# A minibinder against a DUF3168 domain

A glycine, the one residue with no side chain, sits on a strand of the site studied here, between a proline-bearing helix and a neighbouring strand with valine and isoleucine. The target was a DUF3168 domain-containing protein from Actinomycetaceae, and the binder a 90-residue minibinder. All structures and binding effects below came from computation, not measurement.

Target sequence: MTTSDVAVIKALGGVLGVPVFGEVPGDRPKRFVTVERVAGKCGRIIDKPTFAIQAWAESKAEASKLAQEAADAFNDLPATVAQLGAADVVSIYSFPDPESRSARYQLTANAVFIKNNLPLKGEEDG

Starting binder: SEEERKALRKMFLEFLDRLEKGDLKDEEMREMMKKFGMTEEQVKEFQELLKKLDPEKIKKVVEKMKNQNPSIPVGLLMLKMIIQMKELNQ

The two are predicted to dock like this:
Amino acid sequence: MTTSDVAVIKALGGVLGVPVFGEVPGDRPKRFVTVERVAGKCGRIIDKPTFAIQAWAESKAEASKLAQEAADAFNDLPATVAQLGAADVVSIYSFPDPESRSARYQLTANAVFIKNNLPLKGEEDG
Amino acid sequence: SEEERKALRKMFLEFLDRLEKGDLKDEEMREMMKKFGMTEEQVKEFQELLKKLDPEKIKKVVEKMKNQNPSIPVGLLMLKMIIQMKELNQ
Repeated sequence: MTTSDVAVIKALGGVLGVPVFGEVPGDRPKRFVTVERVAGKCGRIIDKPTFAIQAWAESKAEASKLAQEAADAFNDLPATVAQLGAADVVSIYSFPDPESRSARYQLTANAVFIKNNLPLKGEEDG
Repeated sequence: SEEERKALRKMFLEFLDRLEKGDLKDEEMREMMKKFGMTEEQVKEFQELLKKLDPEKIKKVVEKMKNQNPSIPVGLLMLKMIIQMKELNQ
């Protein structure tokens, strides 16, 4: 069973043209995205996470563009990620890193994640 | 089995078509949803959601479910549909 943050990182990594991480890496690429769970109720079957998704780039314009691409990709994830029932980016805003010169935009994003697969008759083996 | 999976998928596609047309009786809907792995609570919740949604919203959700990867298990597709209908009802 995968967690919602891992599923989102993997799925976004498959569609965005930049690396996607669960935290800011020690060796920072020029352009990358991070996904961190910051809130949300986690039930036994349904997980409702809120993510902070950060788009990092070398300029404000590049970070803003990457943030828009990440938002579009996140909103589309339920079409392709089996365990993701809903996804909605609720805000996008400039969030510059005070310690570095890297430009950064942040998304606040909600999802509804199905933690357990329901067994189907005739599909228990697959 | 592969034949059971195909039969269940055909039943789900029939469920979607009949749902869009509004020609599913409550008891028939309950029996089909139970075969998809839904609980009685989920069936009642779904039936209540359907009373609150207009036909265009139902059609939109049905179209989204028809466009899902065909390898996704029907029980998971049914849960995704319930989640989508909840989102539209809020």

The binder met the target mainly through its fifth helix and the loop before it. Each step applied one or more swaps to the working design, the best version up to that point.

## The fifth helix and the loop before it

Step 1 combined E4D, P73N and K80F. Binder E4 had no steady contact, P73 rested on target L120, and K80 hydrogen-bonded to the backbone of target P78, V81, A82 and L84. The variant was predicted to engage the target less tightly than the working design, and no reliable pose emerged. Phenylalanine cannot donate hydrogen bonds to backbone carbonyls as lysine does, a plausible cause, though K80F was not tested alone.

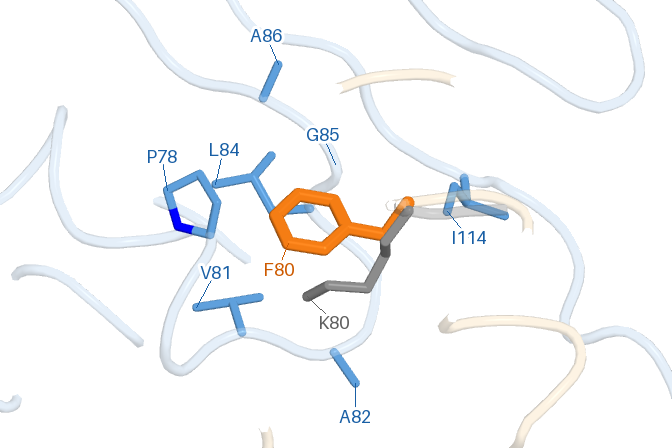
K80F laid onto the earlier pose by target P78, V81, A82 and L84, with the old side chain gray, the new one orange and target residues blue. Here and below, any dashes link polar atoms that lie close in one sampled model; the description keeps to bonds found in a majority of the models.

Step 2 made S1A, L79I and I83L. Binder S1 had no lasting contact, L79 lay against target I114 and L118, and I83 covered target G85, V112 and I114. The swaps compromised predicted affinity and left the pose uncertain. Leucine and isoleucine differ only in branching, so shape may have mattered, but the effects could not be separated.

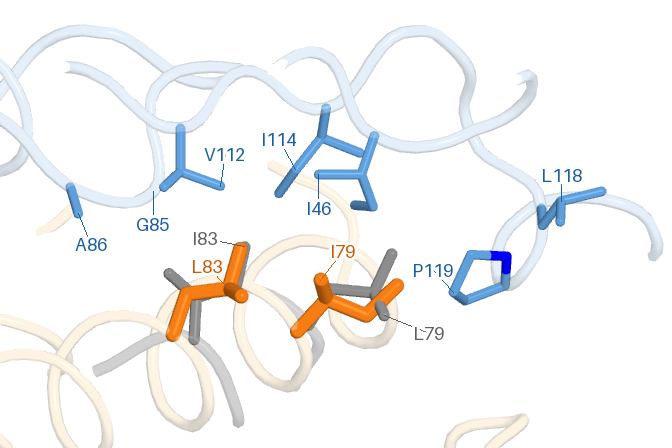
I83L and L79I near target G85, V112, I114 and L118.

Step 3 was L76I, at a binder leucine that touched target A82 and I114. Per the model, it probably left recognition of the target intact. Isoleucine kept I114 but not A82, while binder K80 traded its hydrogen bond to target L84 for contact with G85. A similarly sized hydrophobic residue apparently sufficed, but without a gain L76 stayed.

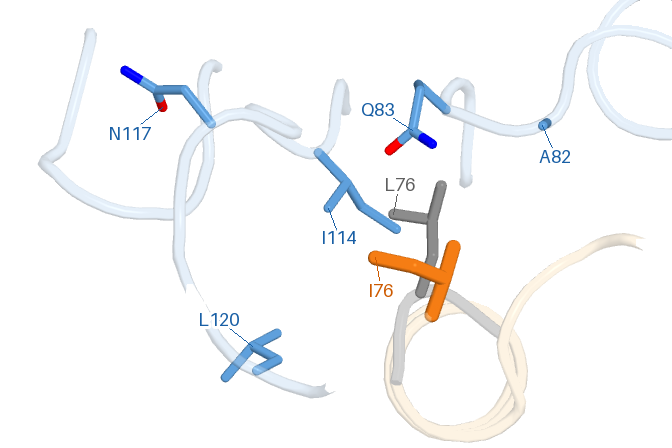
L76I beside target A82 and I114.

Step 4, Q84R, replaced a binder glutamine hydrogen-bonded to the backbone of target G85. In the modelled complex, this was an affinity-reducing change, with no dependable pose. Arginine also donates hydrogen bonds, but its length and charge may have suited that backbone less well than a neutral amide.

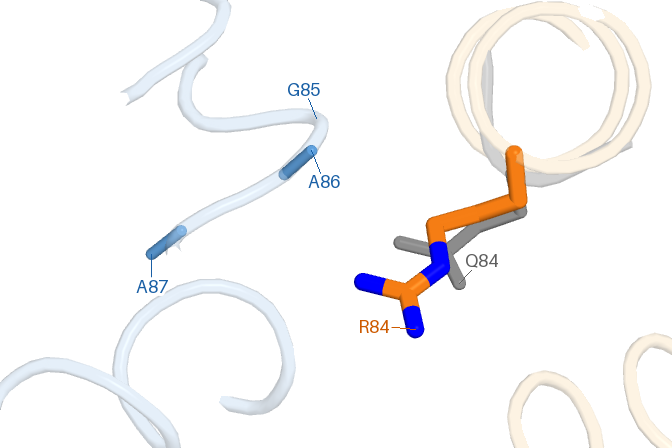
Q84R next to target G85, A86 and A87.

Step 5 brought Q68L, I72K and L76F together. Binder Q68 hydrogen-bonded to the backbone of target P78, I72 touched target A82, and L76 bridged target A82 and I114. As a result of the swaps, predicted affinity was lost, and the binder could not be placed with confidence. A charge or a bulky ring beside A82 could have been responsible, as could the change at 68.

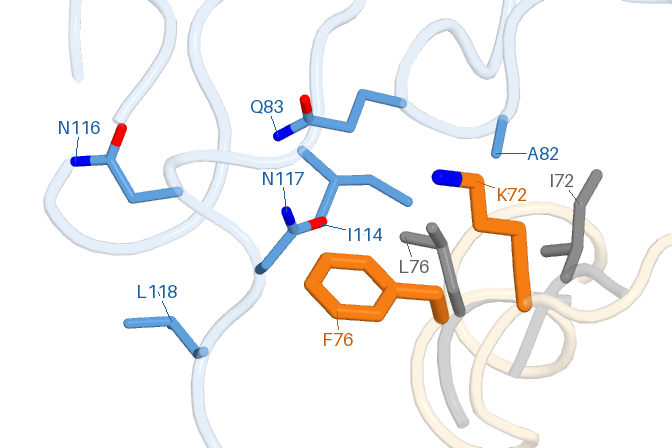
L76F and I72K around target A82, Q83 and I114.

## The first helix

Step 6 was L8I, where the binder's leucine only grazed target K121. Introduced into the working design, it produced no net change in computed binding. Isoleucine met target E123, the pose shifted, and binder Q68 and K80 picked up target A79 and G85, respectively. The extra contacts brought no evident benefit, and the swap was not kept.

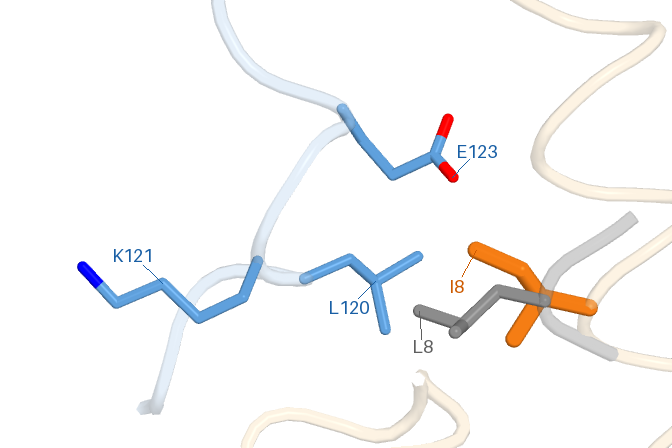
L8I near target L120, K121 and E123.

Step 7, R9Y, changed a binder arginine with no steady target contact. The binder bearing it was predicted to engage the target more tightly than the working design, and R9Y was carried forward. Tyrosine made no steady contact either; the pose moved, and binder L79 lost target L118. The contacts did not explain the gain, which may have arisen within the binder itself.

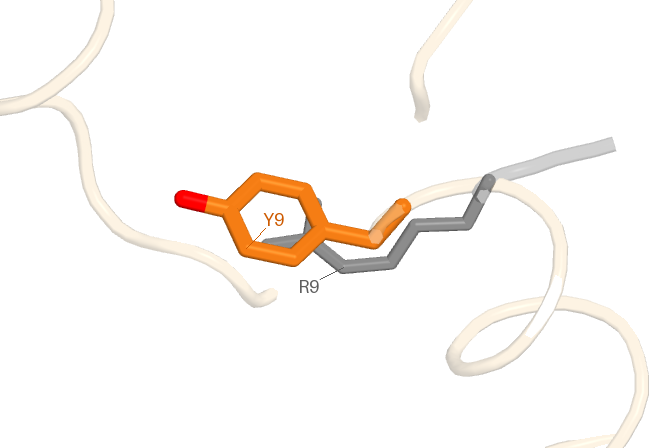
R9Y, with no target residue close enough to be drawn.

## Around target G85 and I114

Step 8 was I83R, at the binder isoleucine over target G85, V112 and I114. The mutation severely compromised predicted affinity, and no trustworthy pose remained. Glycine leaves room for a partner to come close, while valine and isoleucine offer only hydrocarbon. A long, charged side chain there would probably give up water with little in return.

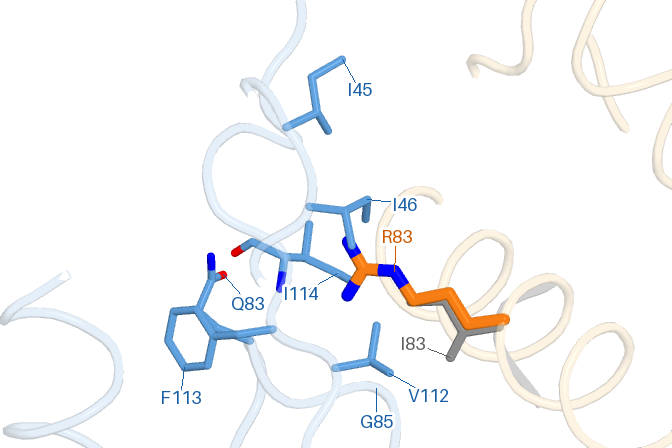
I83R laid onto the earlier pose, near target G85, V112 and I114.

Step 9, L76Q, returned to the binder leucine between target A82 and I114. Per the model, it probably impaired recognition greatly, and the pose was unresolved. Glutamine is close to leucine in size, so its polarity was the likelier problem, consistent with isoleucine having been tolerated.

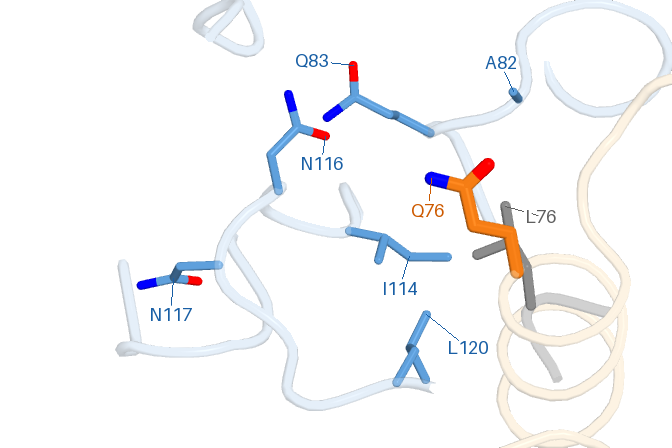
L76Q by target A82, I114 and N117.

Step 10 made Q84V at the binder's hydrogen bond to the target G85 backbone. For the modelled complex, this was a strongly affinity-reducing change, with no settled pose. Valine's side chain cannot hydrogen-bond, and it favors helices less than glutamine does. Together with Q84R, this suggested that both the amide and its reach mattered.

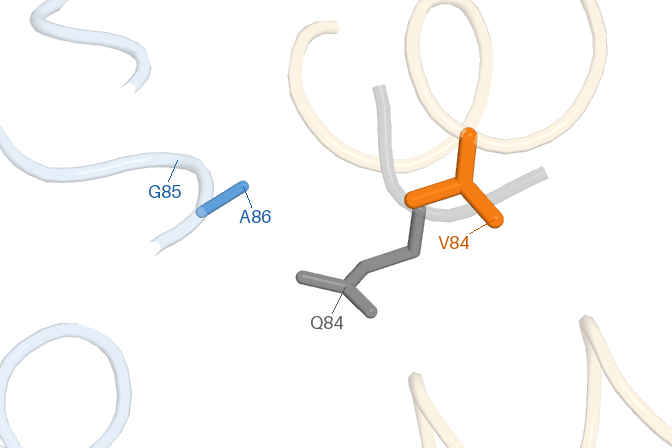
Q84V facing target G85 and A86.

Step 11 was L76R, again at the binder's contact with target A82 and I114. As a result, a great deal of predicted affinity was lost, along with any reliable placement. Arginine fared like glutamine, supporting the inference that this nonpolar patch wanted a nonpolar partner.

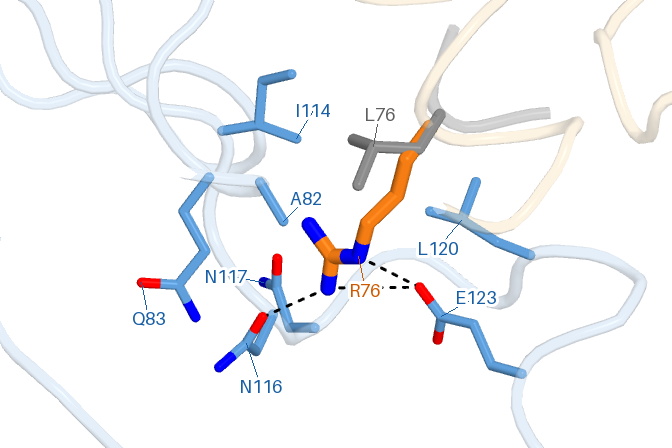
L76R among target A82, Q83, I114 and N117.

## The two ends of the interface

Step 12 combined I72V, Q84E and E87Q. Binder I72 touched target A82, Q84 bonded to the target G85 backbone, and E87 lay against target A86. Introduced into the working design, they produced a large loss in computed binding and no credible pose. Glutamate keeps glutamine's shape but cannot normally donate a hydrogen bond, making Q84E a suspect, though an unproven one.

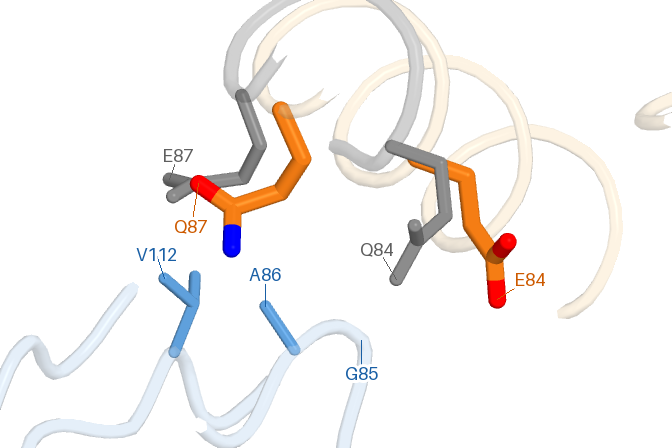
E87Q and Q84E near target G85, A86 and V112.

Step 13 made Q68F, G75N and E87V. Binder Q68 hydrogen-bonded to the target P78 backbone, G75 had no steady contact, and E87 touched target A86. The variant was predicted to engage the target far more tightly and became the working design.

F68 lay against target P78 and A79, while N75 just brushed target L120 and V87 just reached target A86. In the shifted pose, binder N69 formed a backbone-to-backbone hydrogen bond with target A79, and binder K80 gained target G85. Aromatic rings stack well against proline, which offered a likely explanation, but no swap could be credited alone.

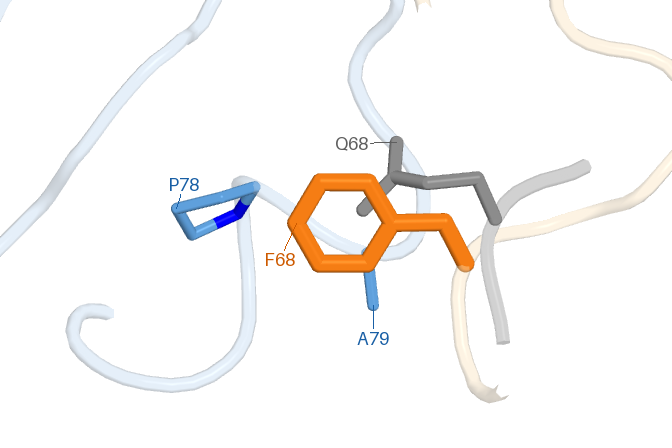
Q68F beside target P78 and A79.

## From the loop into the fifth helix

Step 14 combined I72L, L76I and L79G. By then, binder I72 touched target T80 and A82, L76 touched target A82 and I114, and L79 reached target I114 and, once more, L118. The mutations badly compromised predicted affinity, leaving the pose in doubt. L76I had been neutral earlier, so suspicion fell on the others, especially glycine, which removes the side chain and tends to loosen a helix.

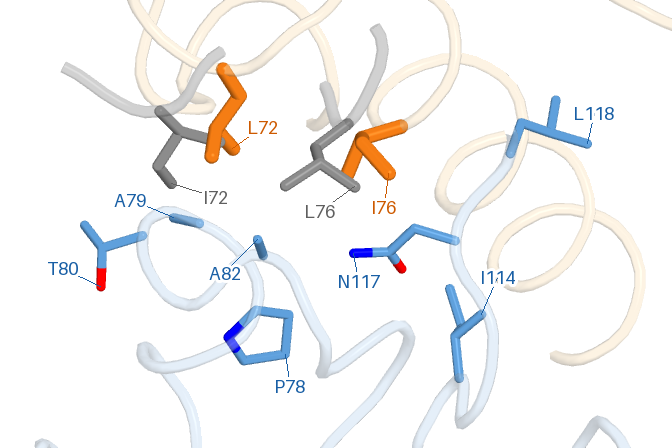
I72L and L76I near target T80, A82 and I114.

Step 15 made F68K, L76V and I83L. Binder F68 covered target P78 and A79, L76 met target A82 and I114, and I83 met target G85, V112 and I114. Per the model, the set probably impaired recognition severely, and no firm pose was found. Losing the ring and shortening residue 76 may both have thinned the nonpolar contact. I83L had now appeared in two weakened variants, but never alone.

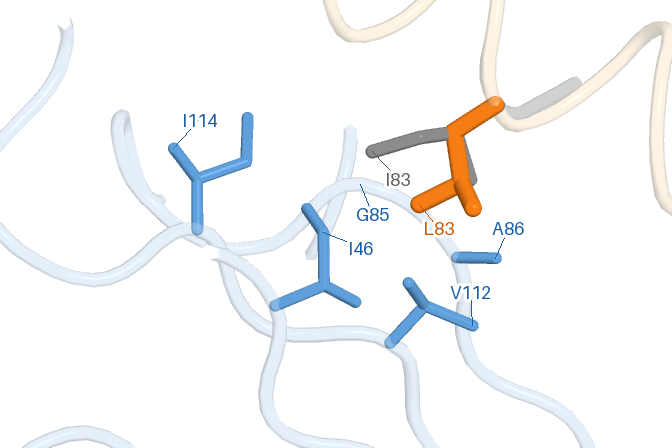
I83L laid onto the earlier pose, by target G85, V112 and I114.

Step 16 brought V61L, F68M and I83Y. Binder V61, in the fourth helix, had no steady contact; F68 rested on target P78 and A79, and I83 on target G85, V112 and I114. In the computed complex, this was a sharply affinity-reducing change, with no convincing pose. Tyrosine may have been too large for the space over G85, and methionine lacked a flat face for the proline.

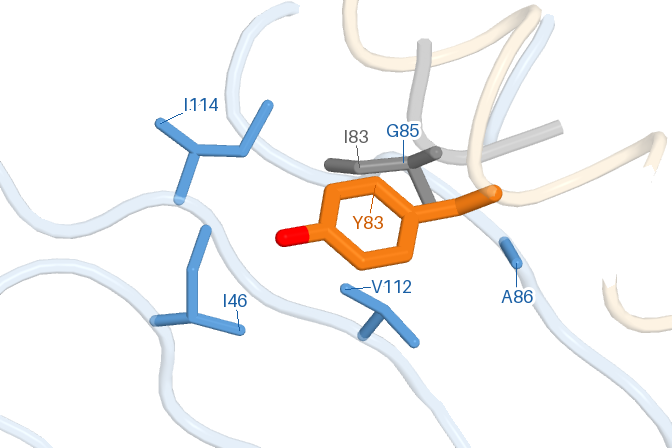
I83Y near target I46, G85, V112 and I114.

Step 17 combined F68W, L79Q and I83V. Binder F68 touched target P78 and A79, L79 touched target I114 and L118, and I83 touched target G85, V112 and I114. As a result of these swaps, predicted affinity was gained, and all three were carried forward.

W68 kept both its partners, Q79 held only I114, and V83 retained G85 and V112. The broader ring may have covered the proline better, while valine preserved isoleucine's branching next to the backbone. Shares of the gain were unknown, but leucine at 79 was evidently dispensable in this combination.

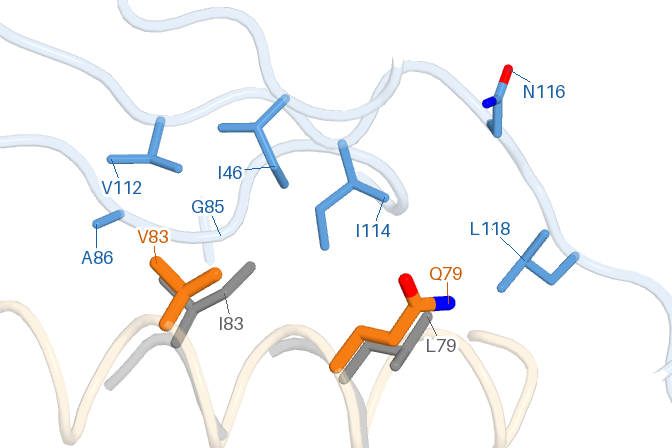
I83V and L79Q near target G85, V112, I114 and L118.

Step 18 made G37H, W68L and N75T. Binder G37, in a loop, had no steady contact, W68 lay on target P78 and A79, and N75 lightly touched target N117, L118 and L120. Introduced into the working design, they produced a steep loss in modelled binding and an uncertain pose. Removing the ring was a plausible cause, although replacing a loop glycine could also have strained the fold.

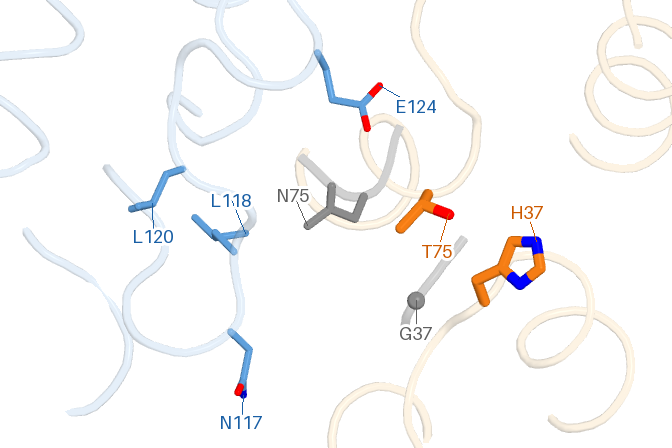
N75T and G37H, with target N117, L118, L120 and E124.

Step 19 combined L76Y, Q79S and K80R. Binder L76 touched target A82, I114 and N117, and Q79 touched target I114. Binder K80 bonded to the backbone of target P78, V81, A82 and L84 and lay against G85. The variant was predicted to engage the target far less tightly, with no reliable pose. Arginine's wide, flat tip may not have fitted where lysine's compact one did, though tyrosine's bulk or serine's short reach could also have contributed.

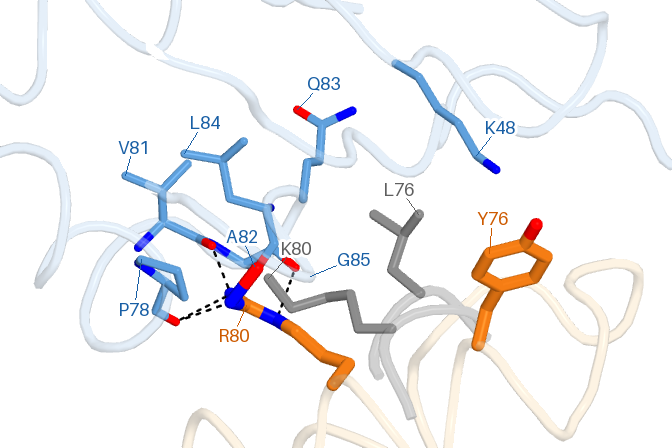
K80R and L76Y around target P78, V81, A82 and L84.

## What the target wants

The best design came from step 17 and differed from the start by R9Y, Q68W, G75N, L79Q, I83V and E87V. Its predicted binding was far better than the starting binder's, and its interface was modelled with confidence.

Final binder: SEEERKALYKMFLEFLDRLEKGDLKDEEMREMMKKFGMTEEQVKEFQELLKKLDPEKIKKVVEKMKNWNPSIPVNLLMQKMIVQMKVLNQ

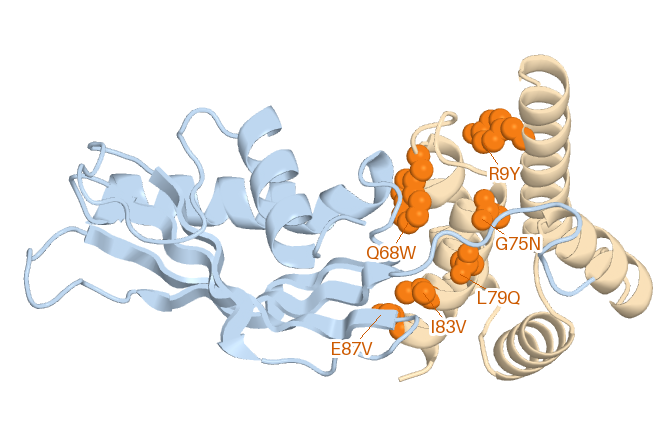
The final complex, with the target pale blue, the binder pale orange and side chains that differ from the start as orange spheres.

The predictions favored nonpolar contact combined with hydrogen bonds to the target's backbone. On the binder, that meant an aromatic ring at 68 against target P78 and A79, the N69 backbone bonded to target A79, and isoleucine at 72 on target A82. Position 76 suited leucine, or isoleucine, near target I114. Position 83 suited valine or isoleucine over target G85 and V112, while 79 accepted leucine or glutamine beside target I114. Lysine at 80 and glutamine at 84 supplied side-chain hydrogen bonds to the target's backbone.

The clearest things to avoid, from single swaps, were glutamine or arginine at binder 76, arginine at 83, and valine or arginine at 84. With less certainty, since the swaps came in groups, the predictions also argued against losing the ring at 68, replacing I72 or K80, putting glycine or serine at 79, and crowding 76 or 83 with an aromatic side chain.